Q: The target is LptC, the periplasmic protein of the LPS export ABC transporter from Pseudomonadota: MFKFFFKLTLLLFLTTGSYLAYLSTNQLEIETSLDSSEKIYSLKNAEFFGSDPDGKLTYKVFSKKAKTESGNSQIILEQVELKYYSDELNDWKISSEKGEMYDDANLLVLSGNVVIKNSSTLRPSLIETEYIEINPNKMTIATNKEVTITLNNNTIEAVGFNATLEKNQIKFRTRNAPISVD

The starting binder is a nanobody, numbered sequentially along its chain: QVQLQESGGGLVQPGGSLRLSCAASGFTFDDYPMNWVRQAPGEGREWVSSITPAGSVTYYADSVKGRFTIARDNVKNTLYLLMDSLKSDDTAVYYCARSRGLPRKRISGIDSWGQGTQVTVSS

Folding the sequences together gives this model.
């Protein structure tokens, strides 16, 4: 029952005074509650990196603010940007107002003005929605909400969207996709 | 109010299969992660499986991985558990459960429960 409480509380406690005075452009902030069982760790201008099995950088998640709550393995993000660094996906960028990252790195949840862009082609792609689930390692995205998809200046509106991001294209399926242009 | 109604339980031989269903009402189903939890006779509750709101990611307890499949239909507001290769150790009451956060091998964060459906695996 109490097996989780002890794991995350010790690590940064020893560094609070000296590191806060030492900060540079990427600030580390440590917020400690008055209750020792409730610790919140917070970072400004946080970056999280994903690598392939050979250790080569494949994607980066940037957020203006990242925090985690005691006893919880998820990281809460504000003002999020996901960018791919592989030769196959260099032109894909995903942004949102809020995000949640789960520590197994297989799930990034983005919400609030979610925008997915590809600008590497002569025919750019834009996908807009309010909520999306991303597996950054598989490069797959899904939403159960309304989505607006703009391809080569044509606009499609749908409810429900699943896709795999690829070089210079997107393979997708929608649940109810009237092909319409406003 | 939140209502979760399980069905599809029954008696099955070892190696058999069952499909459990859970009808959900009283809340916006596709805003929530959903879970299956089981309770064997005389034991505590054991988390079995979880699925994200859009259904893109699934999690399984090690004891059922590769044999059970969680799925959801957000049009029908229904959660499923497809159980294959059933063993006597799978005998339990199976509960449909709603959570706010995805549980990782535990039942913390569950805020609503169904009444459960009995699964019995017996030779």
């Amino acid at each position: 029952m109490f097996k989780f409480f002890f794991k995350l509380t010790l690590l940064l406690f020893l560094t609070t005074g000296s590191y806060l005075a030492y900060l540079s452009t990427n600030q580390l902030e440590i917020e400690t509650s008055l209750d020792s069982s409730e610790k919140i760790y917070s970072l400004k201008n946080a970056e999280f990196f994903g690598s392939d099995p050979d250790g080569k950088l494949t994607y980066k998640v940037f957020s203006k603010k990242a925090k985690t709550e005691s006893g919880n393995s998820q990281i809460i993000l504000e003002q999020v940007e996901l960018k791919y660094y592989s030769d196959e996906l260099n032109d894909w960028k995903i942004s949102s107002e809020k995000g949640e990252m789960y520590d197994d790195a297989n799930l990034l949840v983005l919400s609030g003005n979610v925008v997915i862009k590809n600008s590497s082609t002569l025919r750019p792609s834009l996908i807009e929605t309010e909520y999306i689930e991303i597996n950054p390692n598989k490069m797959t995205i899904a939403t159960n909400k309304e989505v607006t998809i703009t391809l080569n200046n044509n606009t499609i509106e749908a409810v429900g969207f699943n896709a795999t991001l690829e070089k210079n294209q997107i393979k997708f399926r929608t649940r109810n996709a009237p092909i319409s242009v406003d | 109010q939140v209502q979760l109604q399980e069905s599809g339980g029954g008696l099955v031989q070892p190696g058999g299969s069952l499909r459990l269903s859970c009808a959900a009402s009283g809340f916006t189903f596709d805003d929530y992660p959903m879970n299956w939890v089981r309770q064997a006779p005389g034991e505590g509750r054991e988390w079995v499986s979880s699925i994200t709101p859009a259904g893109s990611v699934t999690y399984y307890a090690d004891s059922v991985k590769g044999r059970f499949t969680i799925a959801r239909d957000n049009v029908k507001n229904t959660l499923y558990l497809l159980m294959d290769s059933l063993k006597s150790d799978d005998t339990a009451v199976y509960y449909c459960a709603r959570s706010r956060g995805l549980p990782r091998k535990r039942i913390s964060g569950i805020d609503s429960w169904g009444q459960g459906t009995q699964v019995t695996v017996s030779s």

A: Every structure and effect here comes from comparing predicted interfaces, and none is measured.

Q: Is p.Ser56Lys an upgrade over the starting template for binding?

A: No, it's predicted to be a large downgrade. Ser56, in the binder's CDR2, hydrogen-bonds to target Glu133, whereas the lysine mutant has no reliably predicted binding position. A positive charge beside a glutamate looks attractive, but lysine is probably too long for this spot. Serine stays.

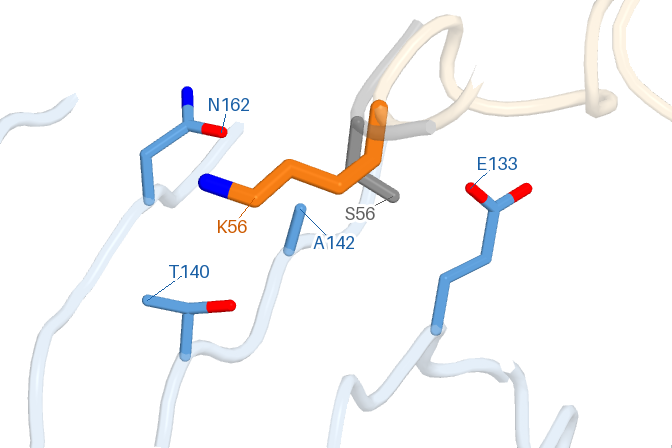
The p.Ser56Lys site, with the old side chain gray, the new one orange, and target Glu133, Thr140, Ala142 and Asn162 blue. In every panel, a dashed line is a polar contact in that particular model; some don't hold up in repeat predictions, and the text doesn't count them.

Q: Weaker or stronger: the binder with p.Ala54Met?

A: Much weaker, by prediction. Ala54 in CDR2 hydrogen-bonds through its backbone to target Glu133 and nestles against Glu133, Thr143 and Asn144. With methionine, no dependable complex emerges, which suggests there is room for a methyl group and little more.

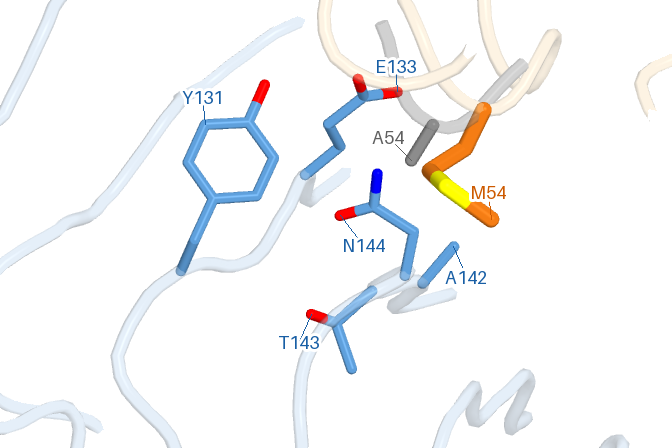
The p.Ala54Met site among target Tyr131, Glu133, Ala142, Thr143 and Asn144.

Q: Can you tell me whether p.Asp30Pro damages the interface?

A: Yes, predicted binding suffers. Asp30 in CDR1 forms a salt bridge with target Lys145 and hydrogen-bonds to target Asn144 through both backbone and side chain. The mutant's placement is uncertain. Proline lacks an amide hydrogen and restricts the backbone, and either could upset this loop.

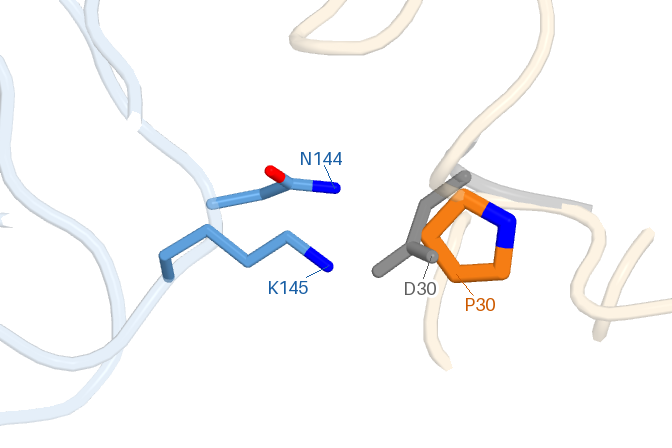
The p.Asp30Pro site beside target Asn144 and Lys145.

Q: Should p.Ala54Lys go into the affinity-maturation round?

A: No; it seems to undermine predicted binding severely. Alanine's close fit against target Glu133, Thr143 and Asn144 gives way to a complex that cannot be modelled with confidence. Neutral methionine and charged lysine fare alike, so size is the likelier problem.

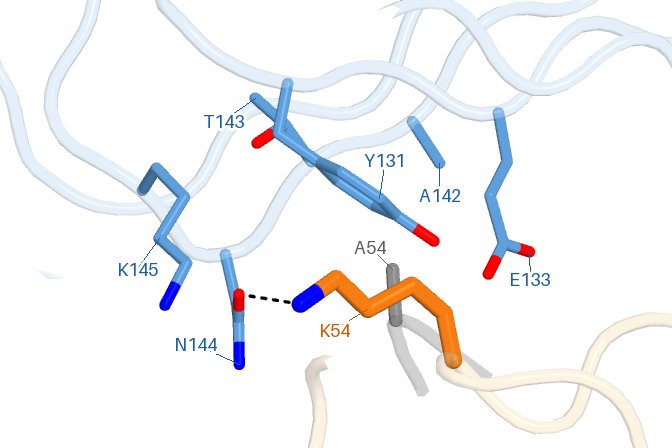
The p.Ala54Lys site with target Tyr131, Glu133 and Ala142 through Lys145.

Q: Is p.Asp31Gln an upgrade over the template?

A: No, it's a steep computed downgrade. Asp31 in CDR1 pairs with target Lys145, and with glutamine the binder finds no convincing position. Glutamine is longer and uncharged, so losing the salt bridge is a plausible cause. The template is still the starting sequence.

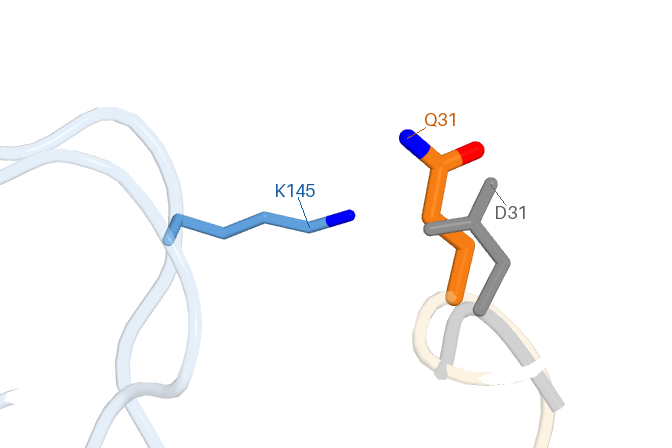
The p.Asp31Gln site next to target Lys145.

Q: Does p.Gly101Arg make the binder weaker or stronger?

A: Stronger, in the prediction. Gly101 in CDR3 makes no consistent contact, while arginine lies against target Gln74, Ile76 and Glu100 and forms a salt bridge with that glutamate. Reaching this surface may help, as may replacing a flexible glycine. This mutant becomes the template.

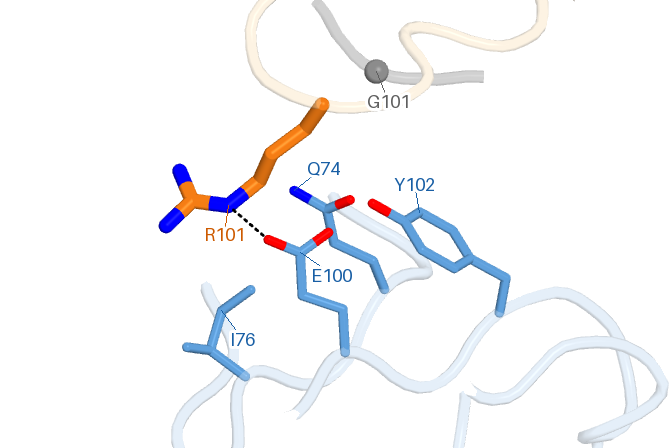
The p.Gly101Arg site with target Gln74, Ile76, Glu100 and Tyr102.

Q: Does p.Asp30Ser damage the interface?

A: No, modelled binding likely holds. In this template, binder Asp30 rests against target Asn144 and pairs with Lys145. Serine gives up the salt bridge but hydrogen-bonds to Asn144 through backbone and side chain, while binder Ala54 loses contact with target Ala142. The new bonds may compensate, so position 30 appears not to require a charge. The template keeps aspartate.

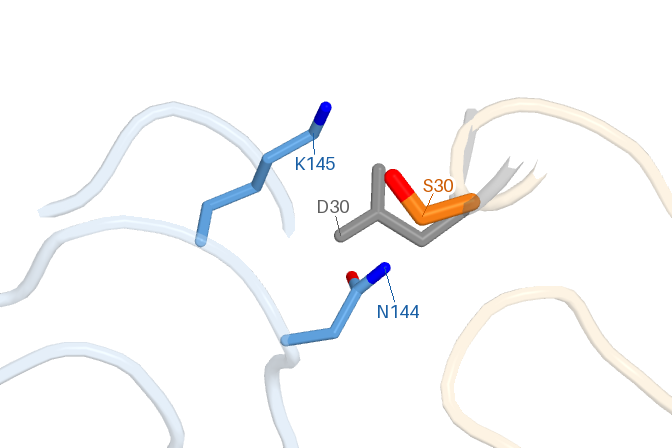
The p.Asp30Ser site beside target Asn144 and Lys145.

Q: Does p.Tyr59Met belong in affinity maturation?

A: It's optional; predicted binding seems unaffected. Tyr59 in CDR2 leans on target Asp103, whereas methionine has no lasting contact, and binder Arg104 switches its salt bridge from target Asp103 to Asp104. The ring's contact looks dispensable, though the mutation is not carried forward.

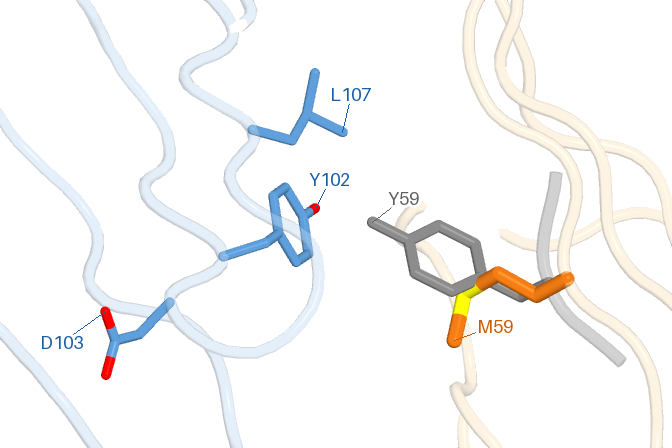
The p.Tyr59Met site near target Tyr102, Asp103 and Leu107.

Q: Is p.Arg101Ser an upgrade for binding?

A: No, it's predicted to be a sideways move. Serine trades arginine's packing and its salt bridge to target Glu100 for a hydrogen bond to target Gln74, and binder Ala54 loses its contact with target Ala142. The earlier gain therefore probably doesn't depend on charge: both residues reach Gln74, and both are less flexible than glycine. Arg101 stays.

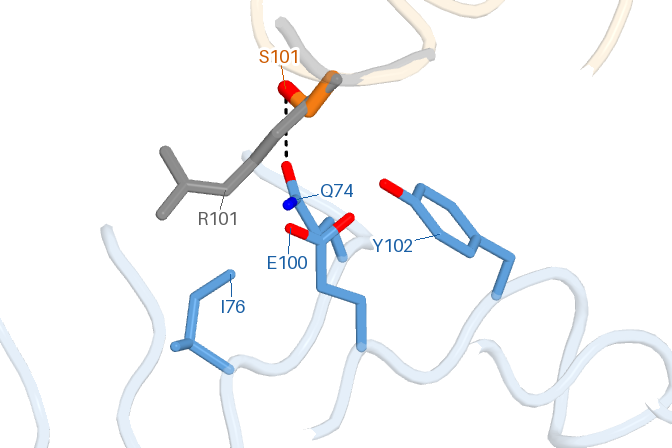
The p.Arg101Ser site with target Gln74, Ile76, Glu100 and Tyr102.

Q: Weaker or stronger with p.Pro53Asn?

A: Stronger, as computed. Pro53 in CDR2 simply sits against target Tyr131. Asparagine keeps that contact, hydrogen-bonds to the tyrosine and adds a backbone hydrogen bond to target Glu133, plausibly through the amide hydrogen that proline lacks. These bonds seem to outweigh binder Ala54's lost packing against target Glu133 and Ala142. Asn53 joins Arg101 in the template.

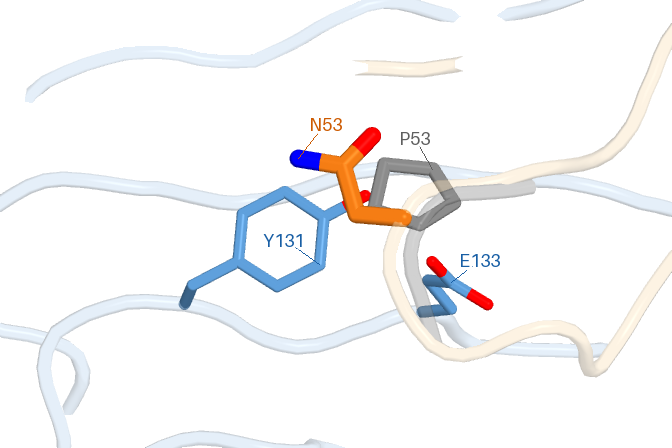
The p.Pro53Asn site alongside target Tyr131 and Glu133.

Q: Can you tell whether p.Asn53Asp harms the interface?

A: Yes, binding is expected to suffer. Aspartate retains the packing with target Tyr131 and the backbone bond to Glu133, but loses the hydrogen bond to the tyrosine and brings a negative charge close to the glutamate. Binder Ala54 settles back against Glu133 without making up the difference. Since the side chains are similar in shape, repulsion and the missing bond are the likely causes. Asparagine stays.

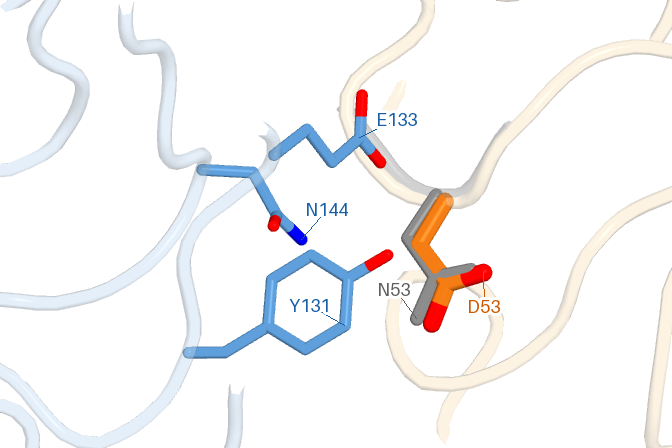
The p.Asn53Asp site with target Tyr131, Glu133 and Asn144.

Q: Should p.Ala54Asn go forward into maturation?

A: No; it seems to weaken computed binding greatly. In the template, binder Ala54 still has its backbone bond to target Glu133 and touches Thr143 and Asn144. The asparagine mutant cannot be placed reliably. Even a modest polar side chain appears too large, consistent with methionine and lysine.

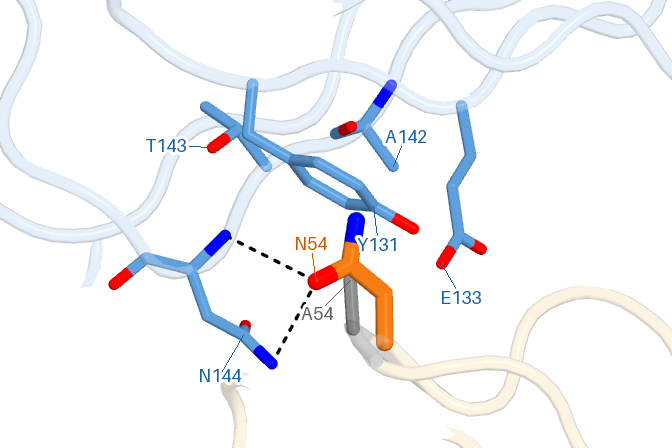
The p.Ala54Asn site among target Tyr131, Glu133, Ala142, Thr143 and Asn144.

Q: Would p.Ser56Asn be an upgrade over the template?

A: No, the prediction is a large downgrade. Like serine, asparagine bonds through its backbone to target Glu133, but its side chain now bonds to that residue's backbone and presses against Glu133 and Ala142. Binder Thr52, Ala54 and Tyr59 gain contacts with target Leu107, Ala142 and Asp104, respectively. However, binder Asp30 loses its salt bridge to target Lys145, and binder Arg101 its packing against target Ile76 and Glu100.

Those losses alone hardly explain the result, since serine is tolerated at positions 30 and 101. A larger residue at 56 may spoil the fit around Glu133 and shift the whole binder.

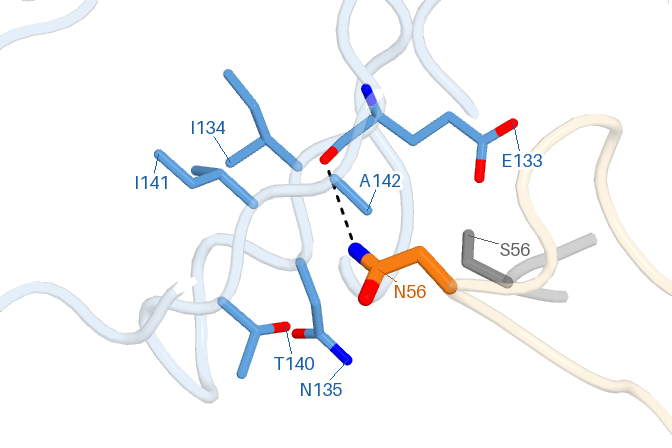
The p.Ser56Asn site with target Glu133 through Asn135 and Thr140 through Ala142.

Q: Is the binder with p.Arg106Leu weaker or stronger?

A: Neither, by prediction. Arg106 in CDR3 only grazes target Asn72, and leucine just brushes target Gly71. The position seems too peripheral for this change in chemistry to matter, and the template keeps arginine.

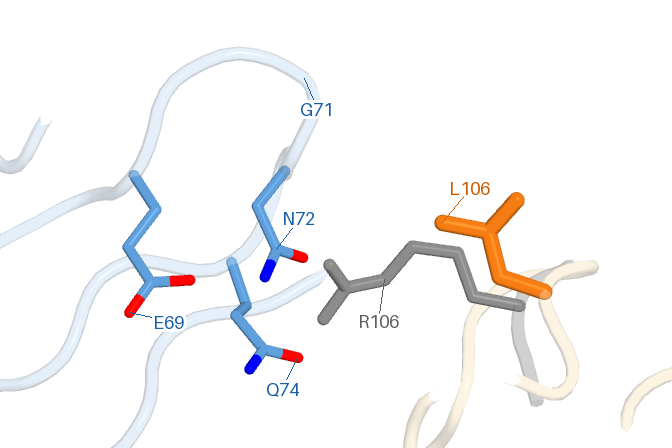
The p.Arg106Leu site near target Glu69, Gly71, Asn72 and Gln74.

Q: Does p.Arg104Met damage the interface?

A: No, it likely benefits modelled binding. Arg104 in CDR3 lies against target Tyr102 and forms a salt bridge with target Asp103; methionine keeps only the tyrosine contact. The contacts alone don't explain the gain. Methionine may suit the aromatic ring better, and an exposed salt bridge often contributes little. The mutation is kept.

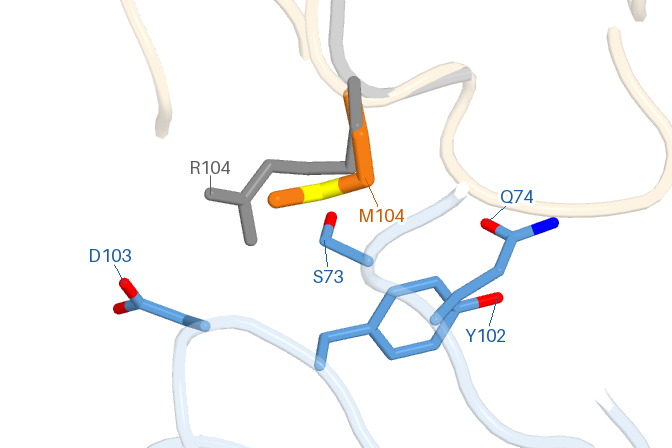
The p.Arg104Met site with target Ser73, Gln74, Tyr102 and Asp103.

Q: Which design comes out best overall?

A: The one carrying p.Pro53Asn + p.Gly101Arg + p.Arg104Met, which is predicted to bind far better than the start and has a confidently modelled interface: QVQLQESGGGLVQPGGSLRLSCAASGFTFDDYPMNWVRQAPGEGREWVSSITNAGSVTYYADSVKGRFTIARDNVKNTLYLLMDSLKSDDTAVYYCARSRRLPMKRISGIDSWGQGTQVTVSS

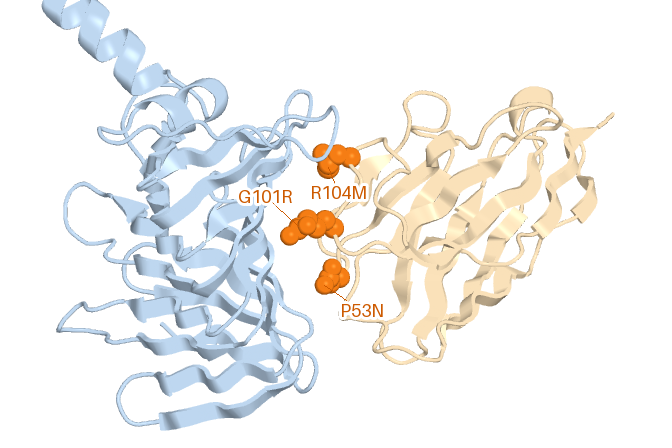
The whole final complex, with the target pale blue, the binder pale orange and side chains that differ from the start as orange spheres.

Q: What does this target want from a binder?

A: The predictions favor a compact CDR2 that hydrogen-bonds to target Glu133 through Thr52, Asn53, Ala54 and Ser56. Positions 54 and 56 do best small, and position 53 with a neutral amide that can also bond to target Tyr131. In CDR1, they favor Asp31 opposite target Lys145, with aspartate or serine at 30 beside target Asn144.

In CDR3, they favor arginine or serine over glycine at 101, and methionine at 104 against target Tyr102. Binder Val57 and Leu102 add packing against target Leu107 and Tyr102, respectively, although they, like Thr52, are untested by mutation. Binder positions 59 and 106 tolerate the replacements tried.

The changes to avoid in the binder are larger side chains at 54 or 56, a negative charge at 53, proline at 30 and loss of the aspartate at 31.